# Side chains at the interface of a minibinder and a Rieske protein

The target is a Rieske domain-containing protein from Gemmatimonadota, possibly just one domain of it. The binder has 83 residues, arranged as two helices joined by a loop. All structures and outcomes here come from a structural model and are plausible predictions that no experiment has checked.

Target sequence: MTVGRRVQGCETCPLVDRRDFLEHATIAVASALAALGLSPVQSRALDRRFGRAVWSRDEEHAYPIPATDGVTIDKENQIILVRFKDRMYAFNLSCPHQNTVLHWLADEGRFQCPKHKSRYQPDGVFISGRATRNMDRFAVRRDAATIVVDVDKMYRSDKNAGEWEAAVVTL

Starting binder: SDQDDKIFAEMPITLAKIIIQTAKVRATQREIAKLQRKLKNTQQSFENLERRKAYRRQIRANKEKLAKLKIILIMLLIKLFSF

In the starting design, both binder helices lie against a greasy, alanine-rich target helix, from F21 to L36. The binder's loop places Q44 among target N77, Q78 and N92. Along helix 2, binder F46 rests on target M154 and R156, while binder R56, R60 and K63 form salt bridges with an acidic target patch of D58, E59 and D152.

Each variant makes its swaps in the running best binder and is compared with it.

## The target helix and the D152 patch

Variant 1 is F8->M, in helix 1, where the phenylalanine has no steady contact with the target. Predicted binding is about the same, so the starting design stays. Methionine finds no lasting partner either, which probably explains the indifference.

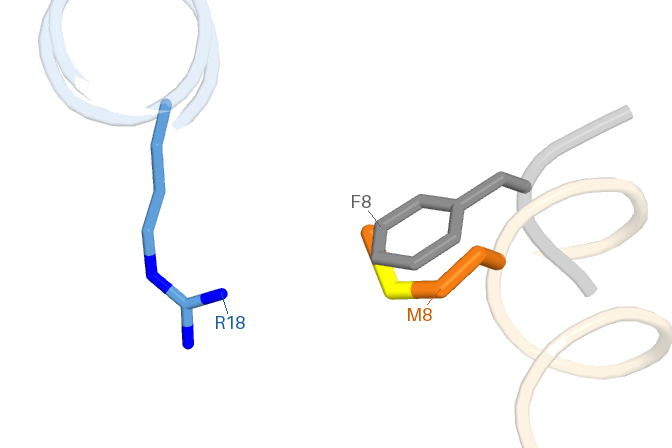
F8->M near target R18, with the old side chain in gray, the new one in orange and the target in blue. Only one of the repeated predictions is pictured each time, with dashes for its possible hydrogen bonds; the text follows the consensus of the predictions, so the two can differ.

Variant 2 combines P12->Q, L49->H and L80->F. P12 only grazes target F21, L49 lies on target D152 and M154, and L80 just reaches target V29. This design is predicted to bind far better and becomes the running best. Q12 now rests on target F21, H49 adds a hydrogen bond to the target's D152 backbone, and F80 covers target F21, A25 and V29. Binder F8 also comes to touch target F21. Fuller hydrophobic cover, the new hydrogen bond and the removal of a helix-straining proline could all contribute, but their shares cannot be separated.

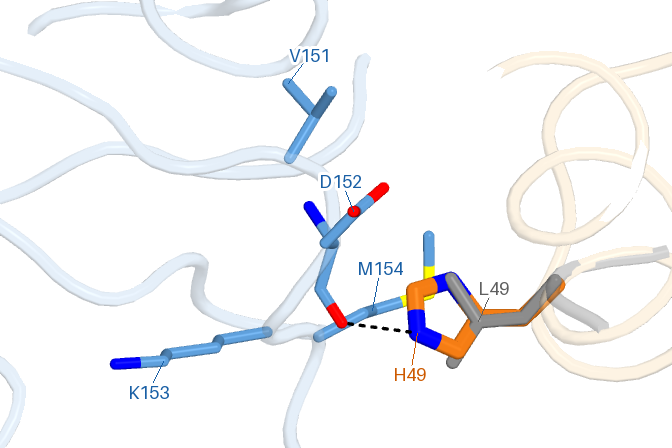
L49->H beside target V151, D152, K153 and M154.

Variant 3 brings L15->Q, L73->Q and F81->Y to the face that meets the target helix. L15 touches target F21, H24, A25 and A28, L73 touches target A32 and L36, and F81 touches target V29. The result is a far poorer predicted binder. Most contacts survive, and Q15 even hydrogen-bonds to the target's H24 backbone, though it leaves target A28. The likely cost is pressing polar groups against a surface that offers little to replace their water.

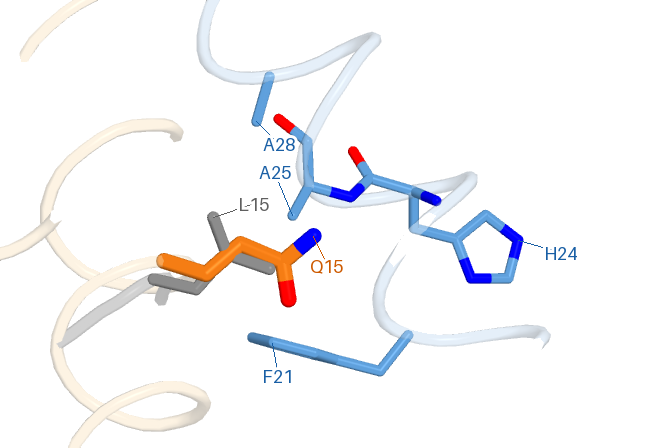
L15->Q with target F21, H24, A25 and A28.

Variant 4 tries Q12->F and L15->I, both at target F21, with K53->Y, whose lysine lies against target D152. By the model, it is less likely to bind. F12 and Y53 keep their partners, but I15 no longer reaches target H24 or A28, and binder F80 loses target F21. Thinner helix coverage may be responsible, as may the loss of a positive charge beside the aspartate.

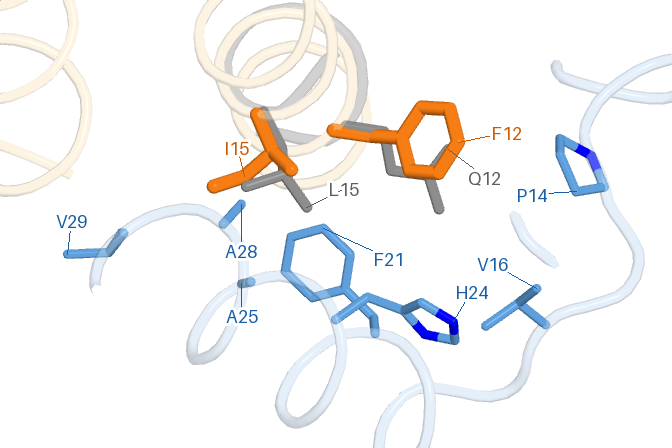
L15->I and Q12->F among target residues including F21, H24, A25 and A28.

In variant 5 the swaps are K53->L, R56->K and F80->Y. K53 touches target D152, R56 forms a salt bridge with it and lies on target E59 and V151, and F80 covers target F21, A25 and V29. The variant is far inferior by the score. The model cannot place it with confidence, so there are no contacts to interpret. Less charge near the acidic patch and a hydroxyl on the greasy face are both possible causes.

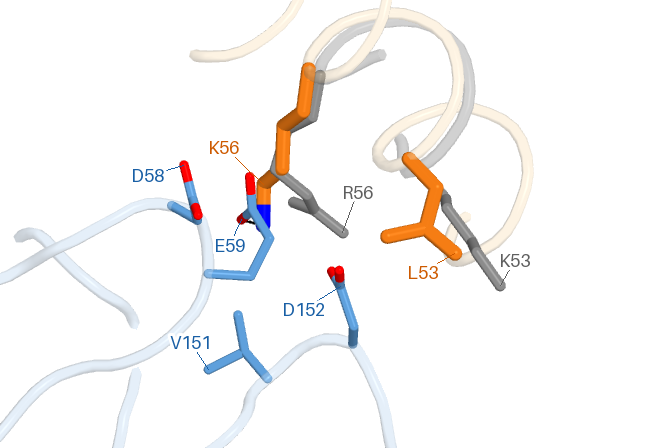
R56->K and K53->L near target D58, E59, V151 and D152.

## The charged face and the loop

Variant 6 makes one swap, R57->K, at a helix 2 position with no steady target contact. It is predicted to bind better and takes over as the running best. K57 does not engage the target either, but binder R60 gains a salt bridge with target D152 and lies against target E59. The benefit is presumably indirect, perhaps from letting this nearby arginine settle into the acidic patch.

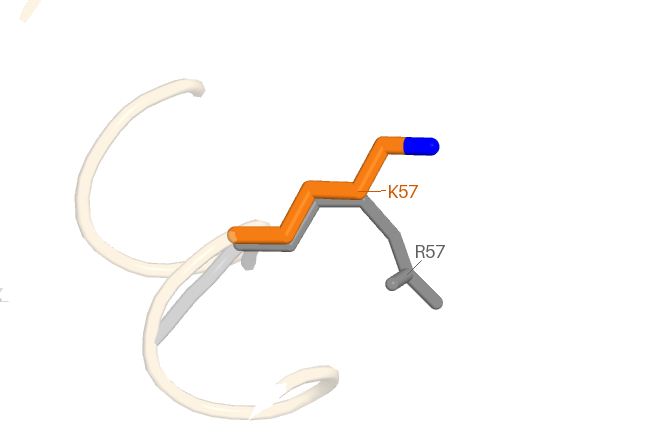
R57->K, with no target residue close enough to be drawn.

Variant 7 pairs Q36->R in helix 1 with Q43->F in the loop. Q36 has no regular partner, while Q43 rests on target N99 and hydrogen-bonds to its backbone. The pair gives a better predicted binder, and both swaps carry forward. F43 trades the hydrogen bond for a broader contact across target S94 and N99. Binder R36 ends up near target R49, a like charge that would not be expected to help. The ring is the easier explanation, although neither swap is tested alone.

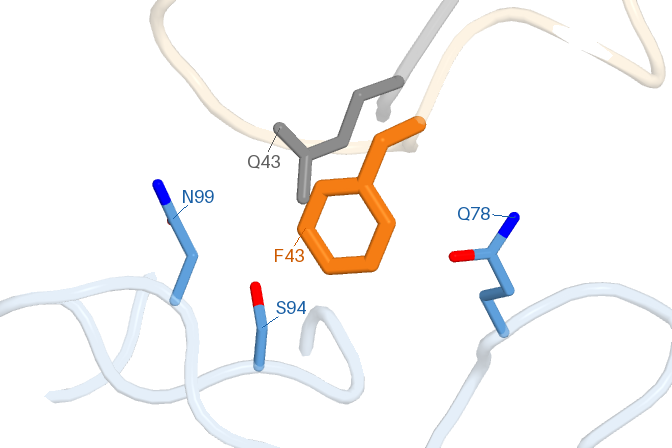
Q43->F beside target Q78, S94 and N99.

Variant 8 consists of F8->Q and L77->E. By now F8 lies on target R18 and F21, and L77 sits on target V29 and A32. The model makes this design far less likely to bind. Neither new side chain holds a contact, the binder shifts, and its M11, Q12 and L15 all come off target F21. A carboxylate is costly to bury against valine and alanine, and losing the ring at position 8 may loosen the same face further.

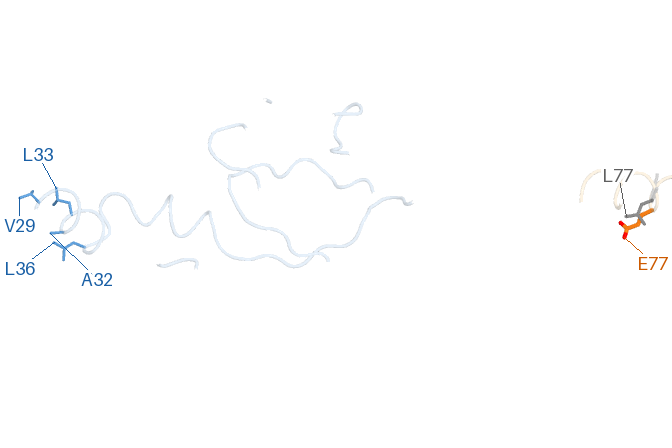
L77->E facing target V29, A32, L33 and L36.

Variant 9 shortens two helix 2 side chains with E47->D and I59->V. E47 hydrogen-bonds to target N99, and I59 touches target D58. The prediction hardly moves, and the running best is unchanged. D47 drops the hydrogen bond, V59 keeps its contact, and binder R36 gains a salt bridge with target D58 while nearing target R48. Either these changes offset one another or the lost bond matters little.

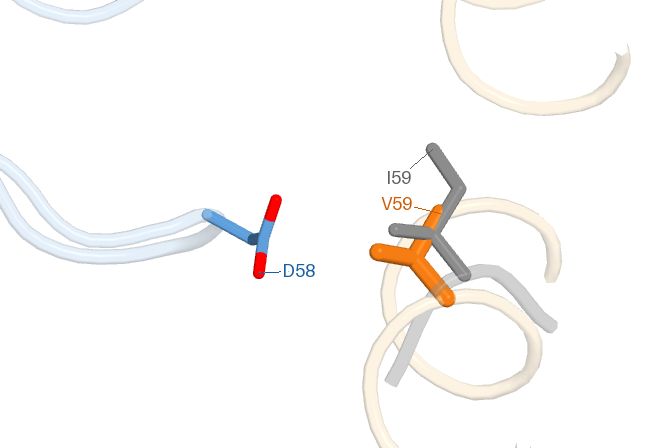
I59->V next to target D58.

Variant 10 carries L15->E, Q44->M and L77->D. The leucines lie along the target helix, L15 on F21, A25 and A28, and L77 on V29 and A32. Binder Q44 hydrogen-bonds to target N92 and to the backbone of target N77 and Q78. Predicted binding is far worse, and no reliable placement emerges. Acids on the greasy face could account for this, as could a methionine that cannot reproduce the amide's hydrogen bonds.

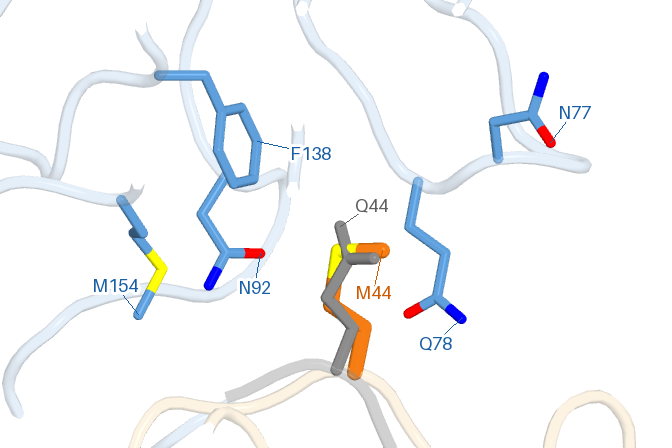
Q44->M among target N77, Q78, N92, F138 and M154.

Variant 11 joins F8->M, V25->A and Q44->E. F8 covers target R18 and F21, V25 meets target A35, and Q44 makes the hydrogen bonds just described. By the score, this design is far inferior. M8 has no steady contact, and binder A25 scarcely reaches target A35. E44 hydrogen-bonds through its backbone, but its carboxylate cannot donate as the amide does, and binder F46 leaves target M154. F8->M was neutral in variant 1, but F8 was not yet touching the target, so it cannot be assumed harmless here.

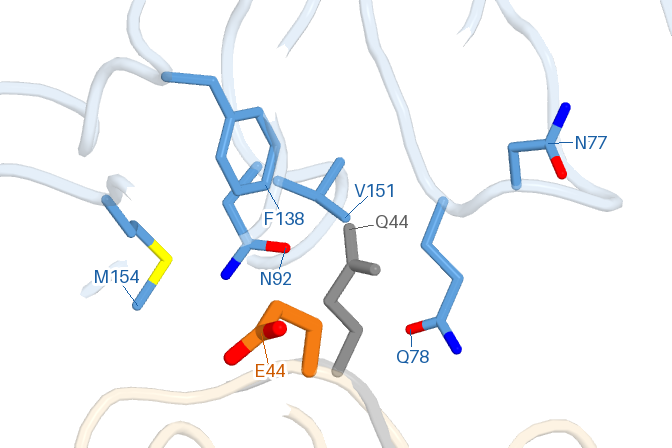
Q44->E with target N77, Q78, N92 and M154.

Variant 12 has F8->V, again at the ring on target R18 and F21, and R56->N. That arginine touches target D58 and E59, hydrogen-bonds to the target's V151 backbone and pairs with target D152. The variant is predicted to bind far worse. V8 makes no lasting contact. N56 hydrogen-bonds to target D152 but gives up the salt bridge and the reach to target D58 and V151. A short, neutral side chain probably serves this acidic patch less well, though the missing ring may matter too.

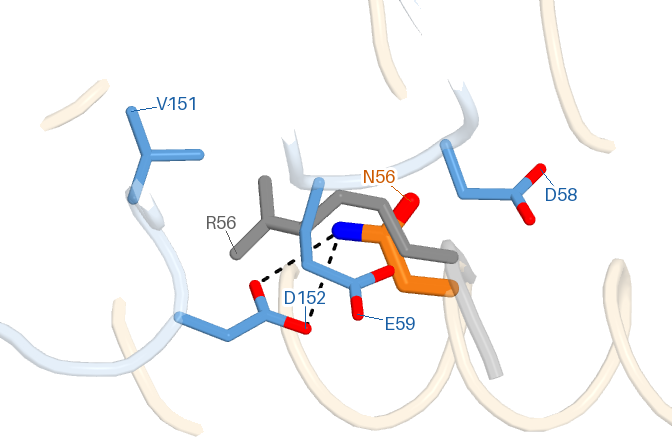
R56->N beside target D58, E59, V151 and D152.

## Aromatic side chains along the interface

Variant 13 introduces F8->L, F43->Y and L73->Y. F8 sits on target R18 and F21, F43 on target S94 and N99, and L73 on target A32 and L36. It is a far poorer predicted binder. Y43 adds hydrogen bonds to both its partners, but L8 loses target F21 and Y73 moves from target A32 toward L38. Binder L15 and I19 also leave target A28. The disturbed fit between the helices seems to outweigh anything the loop gains.

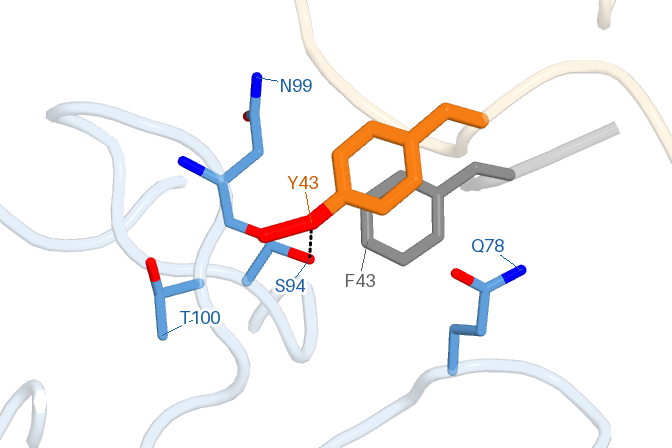
F43->Y near target Q78, S94, N99 and T100.

Variant 14 makes V25->F, where the valine meets target A35, and F80->I, where the ring spans target F21, A25 and V29. The design is far less likely to bind, by the model. F25 extends to target L36, but I80 only brushes target F21 and V29. Binder Q29 loses its hydrogen bond to the target's A35 backbone, and binder L73 and I74 lose contacts nearby. The variant plausibly crowds one end of the target helix while uncovering the other.

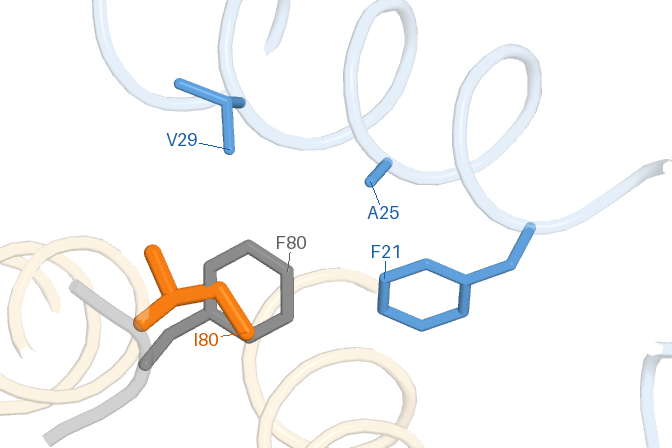
F80->I facing target F21, A25 and V29.

Variant 15 combines I18->F, F46->W and F81->M. I18 lightly touches target A28 and A32, F46 lies on target M154 and R156, and F81 rests on target V29. This one is predicted to bind worse. W46 keeps the same partners and F18 spreads over target A28, V29 and A32, but M81 loses contact. Binder L15, T22 and L77 each give up a partner on that stretch, suggesting that the new ring displaces its neighbours.

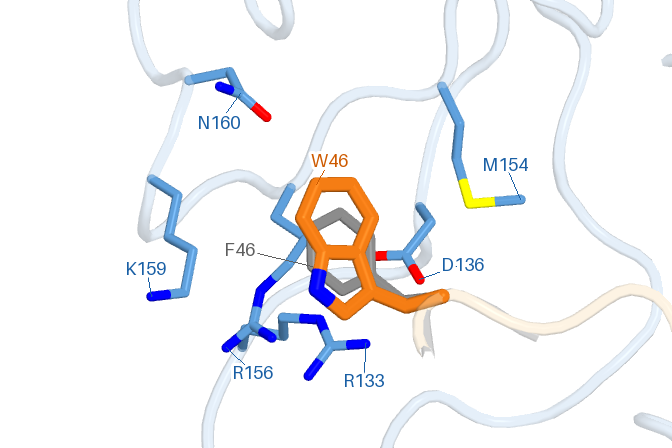
F46->W among target residues including R133, D136, M154 and R156.

Variant 16 tries I19->L, K53->F and L73->F. The old residues touch the target at A28, at D152, and at A32 and L36, respectively. The outcome is far inferior by the score. L19 is left with a glancing contact, and F53 offers target D152 no charge. F73 adds target L33, but binder L15, V25 and I74 lose helix contacts. As with tyrosine, a ring at position 73 may be too bulky for the helices to sit closely.

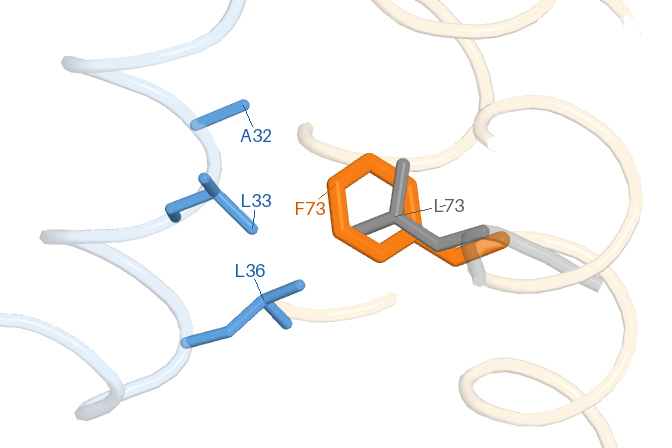
L73->F against target A32, L33 and L36.

Variant 17 is F46->Y alone, at the ring lying on target M154 and R156. It is about as likely to bind, by the model, and is not carried forward. Y46 keeps both contacts, so the site appears to accept a hydroxyl without rewarding it. A salt bridge between binder R36 and target D58 appears, again with no clear gain.

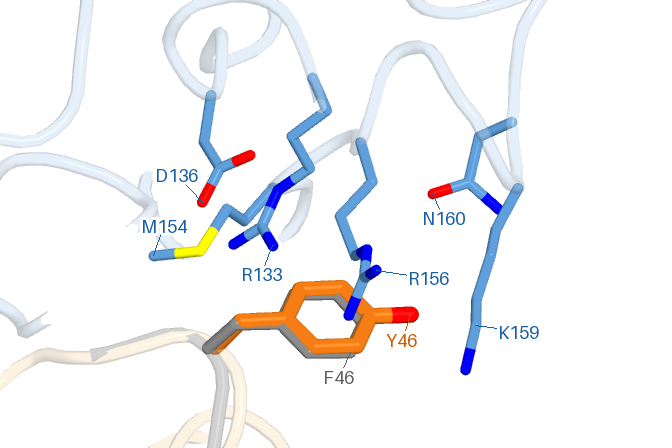
F46->Y with target R133, D136, M154 and R156.

## The whole interface

The best design overall is variant 7, which carries P12->Q, Q36->R, Q43->F, L49->H, R57->K and L80->F. It is predicted to bind far better than the start, and its interface is modelled with confidence.

Final binder: SDQDDKIFAEMQITLAKIIIQTAKVRATQREIAKLRRKLKNTFQSFENHERRKAYRKQIRANKEKLAKLKIILIMLLIKFFSF

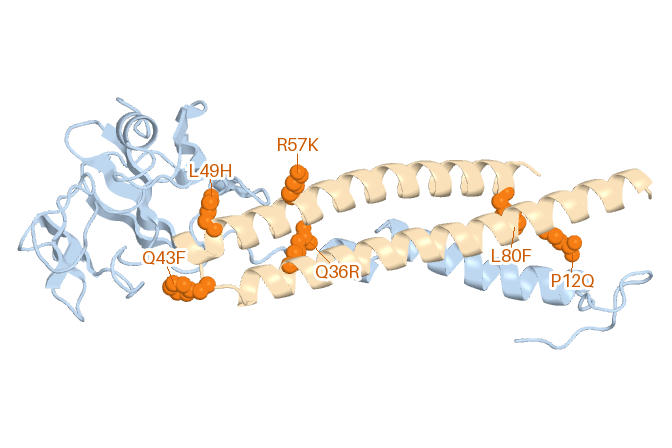
The final complex, with the target in pale blue, the binder in pale orange and the side chains that differ from the start as orange spheres.

The predictions favor close hydrophobic cover of the target helix from F21 to L36. The binder supplies phenylalanines at 8 and 80 around target F21, leucines at 15, 73 and 77, and the modestly sized I19 and V25. Variants that put polar or acidic groups at 15, 73 or 77 fare badly, as do those with rings at 18, 25 or 73. Because these swaps come in groups, the pattern is firmer than the case against any one of them.

At target D58, E59 and D152, the predictions favor long, positive binder side chains at 53, 56, 60 and 63, with H49 hydrogen-bonding to the target backbone and lysine at the off-interface position 57. Around the loop, they favor keeping the binder's Q44 amide, with phenylalanine at 43 and either phenylalanine or tyrosine at 46. The main things to avoid are burying polar groups on the target helix, removing positive charge from the acidic patch, and adding a contact that pulls its neighbours off the target.